Scientist: The target is a CHAD domain-containing protein from the Terrabacteria group: MKADGAPNGVEAMLASVRSKVPDLWDRAALALAAGQEHVASLALRRRRVLLHELENLTQLIASKTPHSRVRARIKAADRLLDASLSEASRTGLPPPREAVVLDLDPAVQSDLRRLRAEIRNETPSSSVSEREEGGR

The starting minibinder is: MIAELIKFMYNLAEPEQRKYVREVAKIVKKYLKGMSESEFDRQAEEVKKKASPSSRAMVNIMVESLKDFLKAEQ

Computed backbone of the complex, before any changes:
């Protein structure tokens, strides 16, 4: 009945969704460089949500979950993220002052601090070129 | 598994969109209890009509994704 390489197809779909993680970081960097901190925070929040979903999807692939269900779940994540990214571009217009309320999630705030530091270090004349955090 | 997908949708949504995720979740619960597919479509359309154009696109994708997932269980 279901005889073809379903696991390979699922992994390719998952890899496509996983590739959006660095895309969201880059979008946050662009927004922050443009002074749109709310937009950057939104992209970083979505990046964190995606990381958690990727963990869930990995567990589903490792379980007895039917292949068709896993594919539907991955396809949903892909479509929802694409729509979310398109919406973020539209909402990237200069917000009203009241709209500058930032996401208070500690993980997103930590990511935002790291991103600000990364942007400020875009002129690497420093002799230090290390990454002392325990990797990513 | 449908609950995990809805949770993902909720967490992904902007705060102003989360009410639509909750409305769609209620419709899914009724569907799992025996609501017809046509009544599901009708109620989902009512949620889409409430949304602004940008939120409507997101709600539409949420509804279609949930329908695809529910059919994949069949």

Colleague: All structures and changes in binding here are predictions, not measurements.

Scientist: Predict the consequence of the binder substitution F8V for target engagement.

Colleague: Probably weaker engagement. F8, in the binder's helix 1, lies against target V49, E53, A77, L80 and L81. Valine reaches only E53, likely leaving this largely hydrophobic patch underfilled. F8 stays.

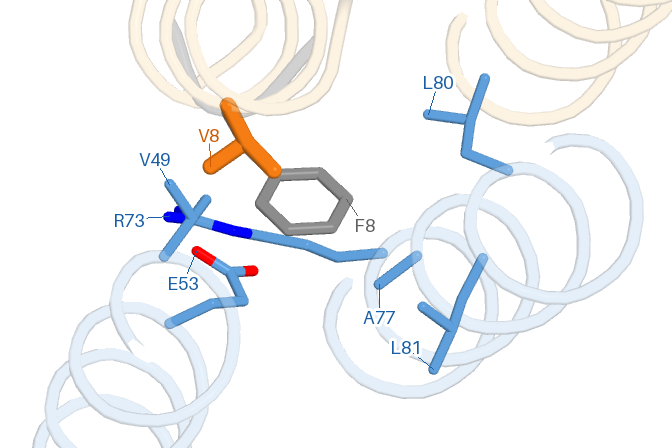
F8V near target V49, E53 and L80, with the old side chain gray, the new one orange and target residues blue. The close-ups each come from a single predicted structure, whose polar contacts are dashed; the text counts only contacts that most of the models share.

Scientist: What's the effect of F8H with A72N on binding?

Colleague: Negative, and strongly so in the prediction. Binder A72, in helix 4, only grazes the target beforehand, and the variant cannot be placed reliably. Polar histidine may suit F8's patch poorly, but neither substitution is isolated. Both are dropped.

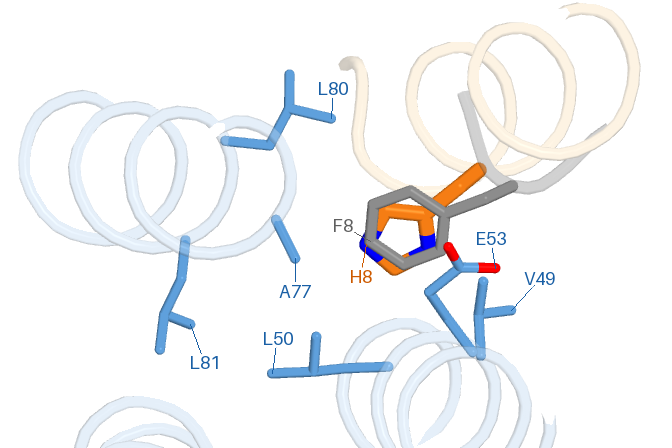
F8H near target V49, A77, L80 and L81.

Scientist: Is the R18W variant predicted to bind more strongly?

Colleague: No, it appears comparable. R18, in helix 2, sits near the like charge of target R45. Tryptophan removes that pairing but finds no stable contact, while binder P15 picks up target E98 and L102. R18 stays.

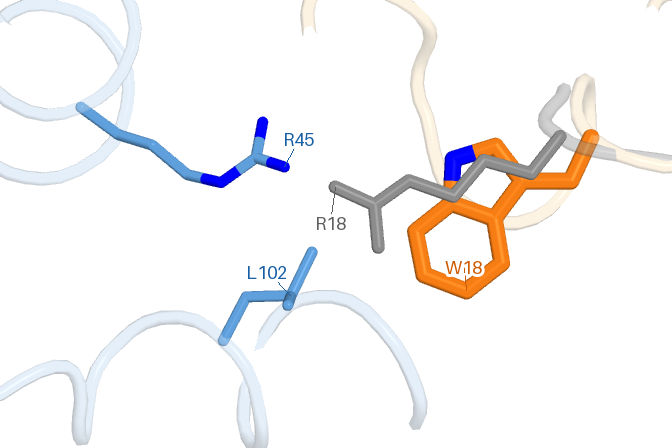
R18W near target R45 and L102.

Scientist: Is binding lost with N11D and F69S?

Colleague: No, a gain is predicted, and this becomes the working design. In helix 1, D11 still touches target V49 but loses N11's backbone hydrogen bond to target R45. In helix 4, F69 rests on target R69, A72 and R73, whereas serine just brushes that alanine. These losses don't explain the gain.

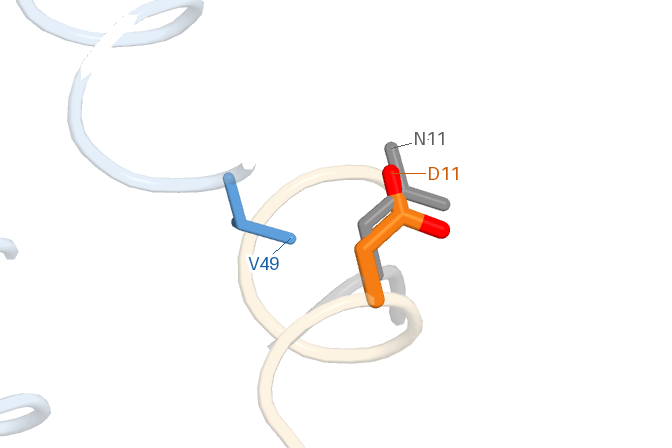
N11D beside target V49.

Scientist: Could reverting with D11N cost the binder some of its grip?

Colleague: No, the modelled grip stays as before, although the hydrogen bond to target R45 returns. That points to F69S as the source of the previous gain, perhaps because a bulky ring fits poorly between the target's arginines. The working design keeps D11 and S69.

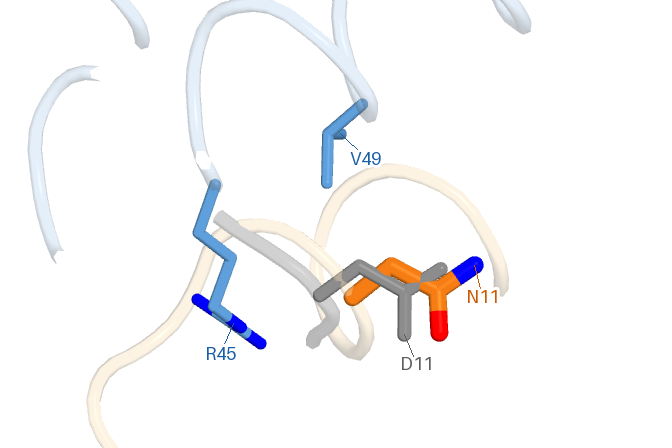
D11N near target R45 and V49.

Scientist: Before I put I61A on the order sheet, does it hurt binding?

Colleague: No, it's actually predicted to help, and it is carried forward. Alanine, in helix 4, touches target R79 and L80 as isoleucine does. Binder M58 and M62 now reach target L80, with M58 leaving target A83. A smaller side chain may let the helix settle better.

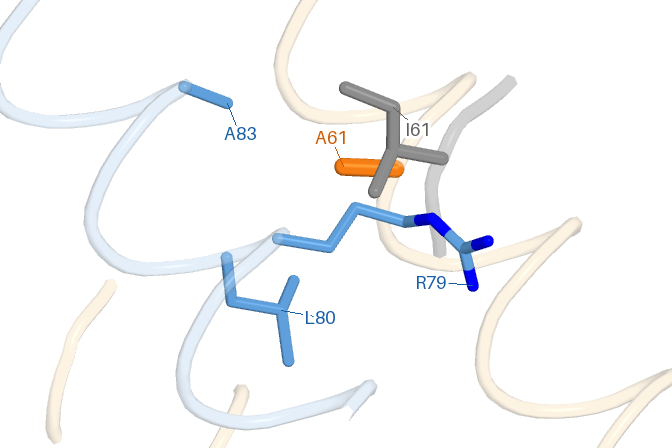
I61A near target R79, L80 and A83.

Scientist: Predict the consequence of E14I with D68K.

Colleague: Probably much weaker engagement, so neither is kept. The binder's loop residue E14 forms a salt bridge with target R46, and D68, in helix 4, pairs with target K75 and R79. The variant has no dependable bound structure, but removing both acids and adding a positive charge plausibly mismatches this basic surface.

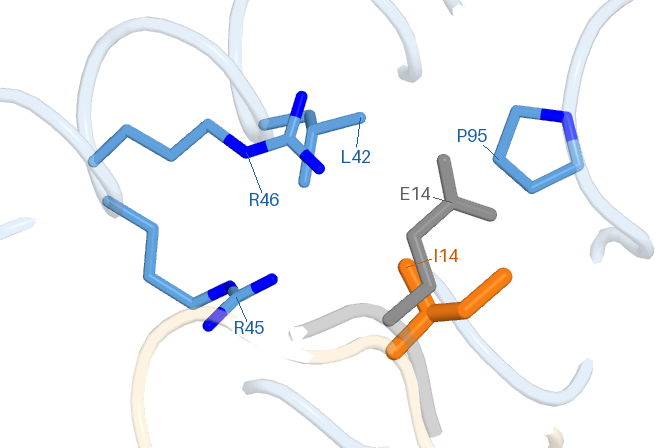
E14I, with the variant laid onto the earlier design's pose, near target L42, R45 and R46.

Scientist: What's the effect of L5W with E64H?

Colleague: Negative, by a large predicted margin. L5, in helix 1, skims target R73, A76 and L80, while E64, in helix 4, leans on target R79. Tryptophan may crowd the interface, and histidine gives up a complementary charge, but the variant's placement is too uncertain to tell. Both are discarded.

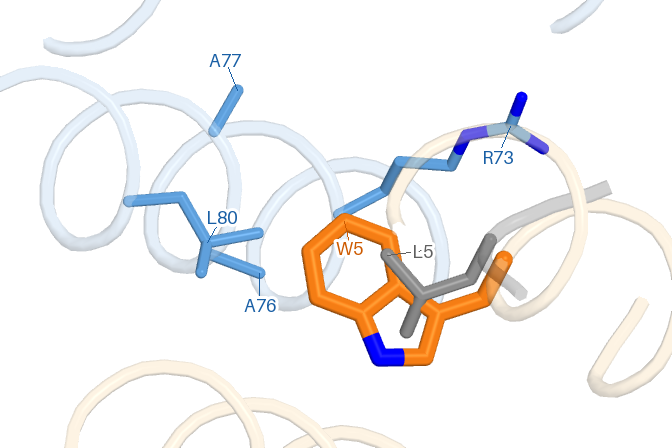
L5W near target R73, A76, A77 and L80.

Scientist: Is the variant with F8M and S54R predicted to bind more strongly?

Colleague: No, it appears to bind more weakly and is set aside. Methionine retains target V49, E53 and A77 but misses L80. Binder position 54, in helix 4, trades faint contacts around target E87 for others around A88. Neither substitution is isolated, though every variant lacking F8 fares worse, suggesting its broad hydrophobic ring matters.

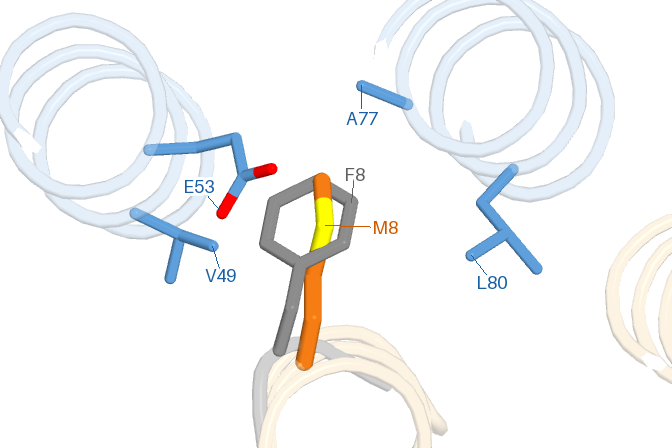
F8M near target V49, E53, A77 and L80.

Scientist: Is binding lost with L12F and A61G?

Colleague: No, predicted binding improves, and both enter the working design. F12, in helix 1, keeps leucine's contacts with target R46, V49, L80 and L81, adding S84 and a backbone hydrogen bond to R46. G61 scarcely meets the target. Binder F8 gains target L50, and binder Q17 hydrogen-bonds to target R46 as E14's salt bridge disappears. The ring may fill the patch better while glycine makes room, but their contributions can't be separated.

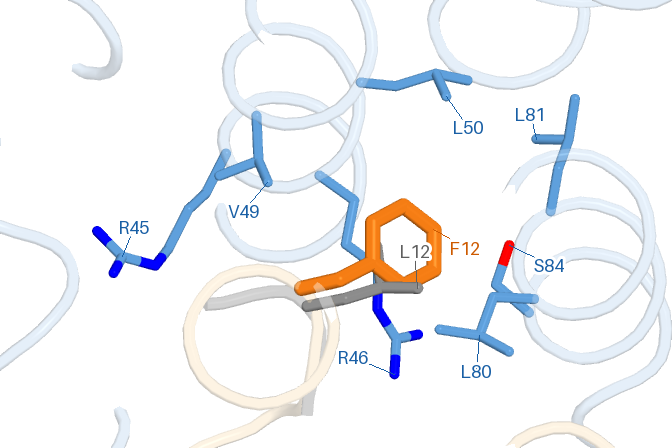
L12F near target R46, V49, L80, L81 and S84.

Scientist: Could E14W with Q17I cost the binder some grip?

Colleague: Yes, the modelled grip loosens, so both are dropped. Tryptophan extends the loop's contact from target L42 to H38 and L102. However, isoleucine in helix 2 cannot make Q17's hydrogen bonds to target R46 and E87, which may outweigh the added packing.

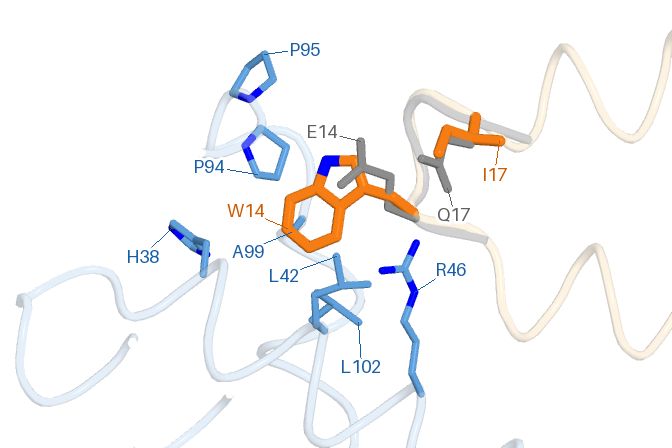
E14W and Q17I near target H38, L42, R46 and L102.

Scientist: Before I order E14W with E16D, does that pair hurt binding?

Colleague: No, it's predicted to be essentially neutral, and isn't adopted. W14 keeps target L42, adds V39, R46 and R90, and hydrogen-bonds to E87. In helix 2, E16 has no lasting contact, whereas D16 forms a salt bridge with target R90. This casts suspicion on Q17I in the previous trial, although D16 could be masking a cost of tryptophan.

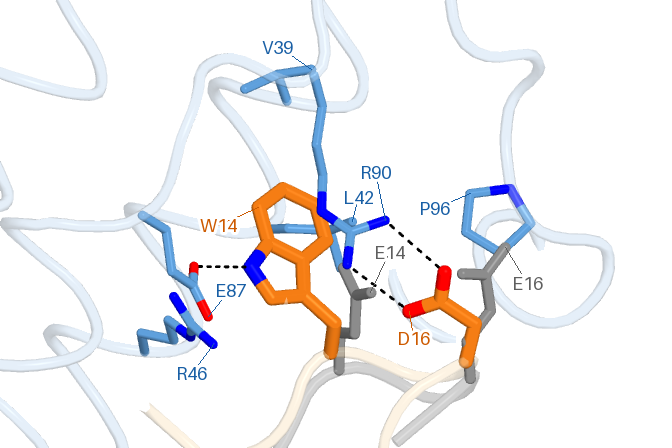
E14W and E16D near target L42, R46, E87 and R90.

Scientist: Predict the consequence of E16A alone.

Colleague: Probably no change in engagement. Neither glutamate nor alanine holds a consistent target contact here, so there seems little to lose. E16 remains.

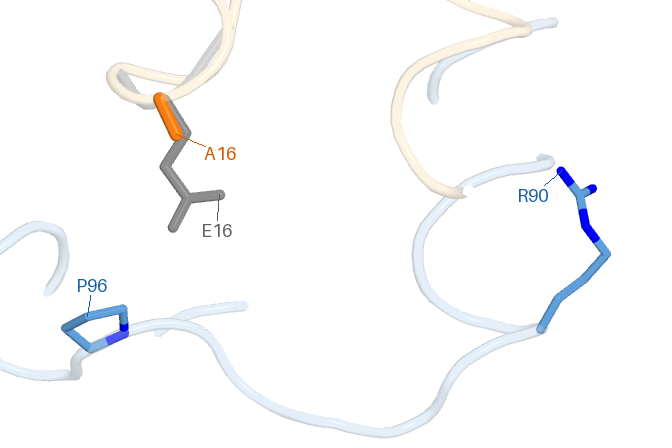
E16A near target R90 and P96.

Scientist: What's the effect of D68Y with A72L?

Colleague: Neutral, as computed. Tyrosine exchanges the salt bridges to target K75 and R79 for packing against target A72 and K75, which may compensate. Binder L72 touches target S68, just as alanine does. So an acid at binder position 68 looks replaceable, but the working design is unchanged.

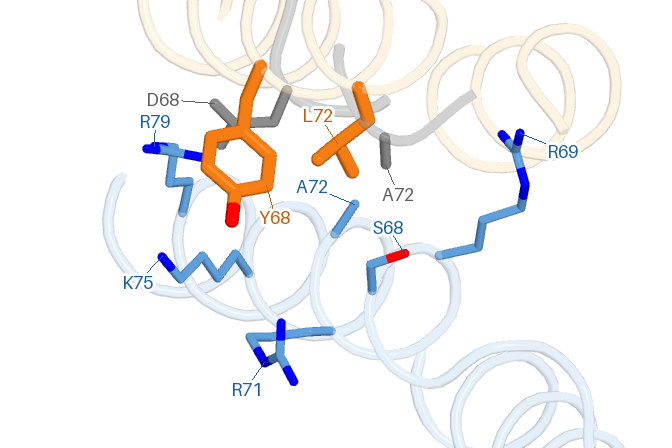
D68Y and A72L near target S68, A72, K75 and R79.

Scientist: Is the variant with A13Q and E16M predicted to bind more strongly?

Colleague: No, it appears comparable. In the binder's loop, A13 grazes target R46, and glutamine only grazes R46 and L80. M16 gains a contact with target E98, apparently too peripheral to matter. Neither is carried forward.

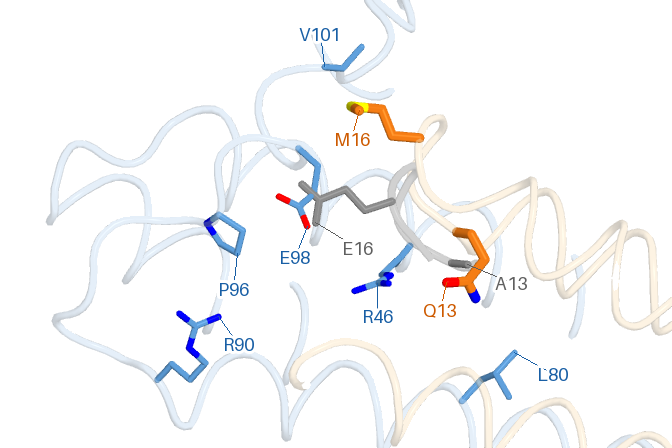
E16M and A13Q near target R46, L80 and E98.

Scientist: Is binding lost with F12W and A72W?

Colleague: Yes, predicted binding declines, and neither is kept. W12 retains target R46, L80 and L81 but loses V49 and S84. Binder F8, M9 and Q17 also lose target L50, L80 and E87, respectively. W72 keeps target S68 and adds a backbone hydrogen bond to target R69. The pattern suggests W12 is too bulky, though W72 may share the blame.

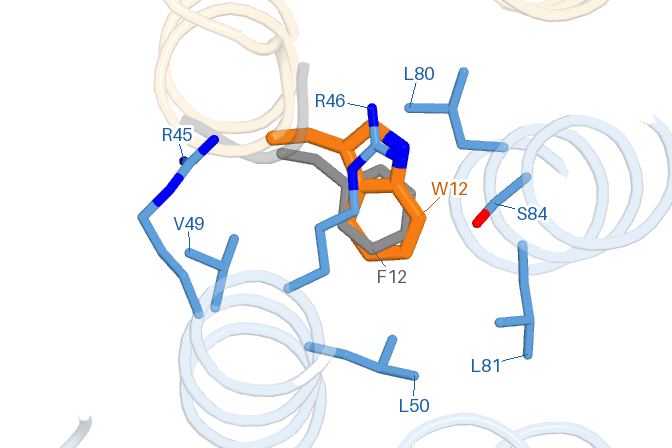
F12W near target R46, V49, L80 and S84.

Scientist: Could E16S cost the binder some grip?

Colleague: No, the grip is expected to stay as before. Serine, like glutamate, finds no regular partner on the target, consistent with this position's tolerance in other trials. E16 stays.

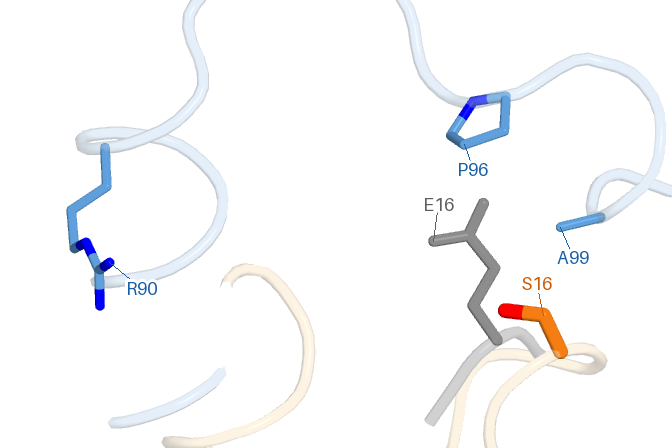
E16S near target R90, P96 and A99.

Scientist: Before F12Y goes on the order sheet, does it hurt binding?

Colleague: No, it's essentially neutral in the prediction. Tyrosine preserves phenylalanine's contacts and adds a hydrogen bond to target S84, which may only repay the cost of taking its hydroxyl out of water. F12 is retained.

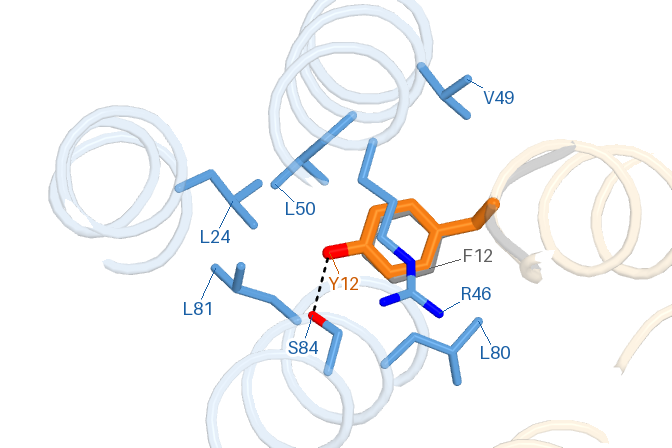
F12Y near target R46, V49, L81 and S84.

Scientist: Which design comes out best overall?

Colleague: The one carrying N11D, L12F, I61G and F69S, which is predicted to bind far better than the start: MIAELIKFMYDFAEPEQRKYVREVAKIVKKYLKGMSESEFDRQAEEVKKKASPSSRAMVNGMVESLKDSLKAEQ

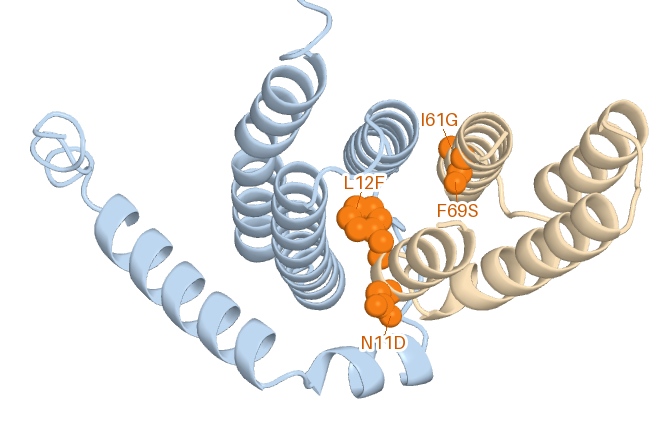
The final complex, with the target pale blue, the binder pale orange and side chains that differ from the start as orange spheres.

Scientist: What does this target want from a binder?

Colleague: The predictions favor a hydrophobic core on helix 1, with phenylalanine at binder position 8 and phenylalanine or tyrosine at 12, together covering target V49, L50, A77, L80 and L81. Binder M9 and M58 add packing around target L80. On helix 4, small residues are favored: alanine or glycine at 61, the latter seen only alongside F12, and serine at 69.

Around that core, they favor polar partners for the target's charges: binder Q17 for target R46 and E87, and binder E64, D68 and E73 along target R79, K75 and R69, although tyrosine can serve at 68. Binder positions 11, 13, 16 and 18 tolerate the substitutions tried, and extra peripheral contacts bring no clear predicted gain.

They argue against shrinking F8 or restoring the bulk at 61 and 69. Less certainly, since these come from paired substitutions, they also disfavor histidine or methionine at 8, tryptophan at 5 or 12, isoleucine at 14 or 17, and histidine at 64 or lysine at 68 facing the target's basic residues.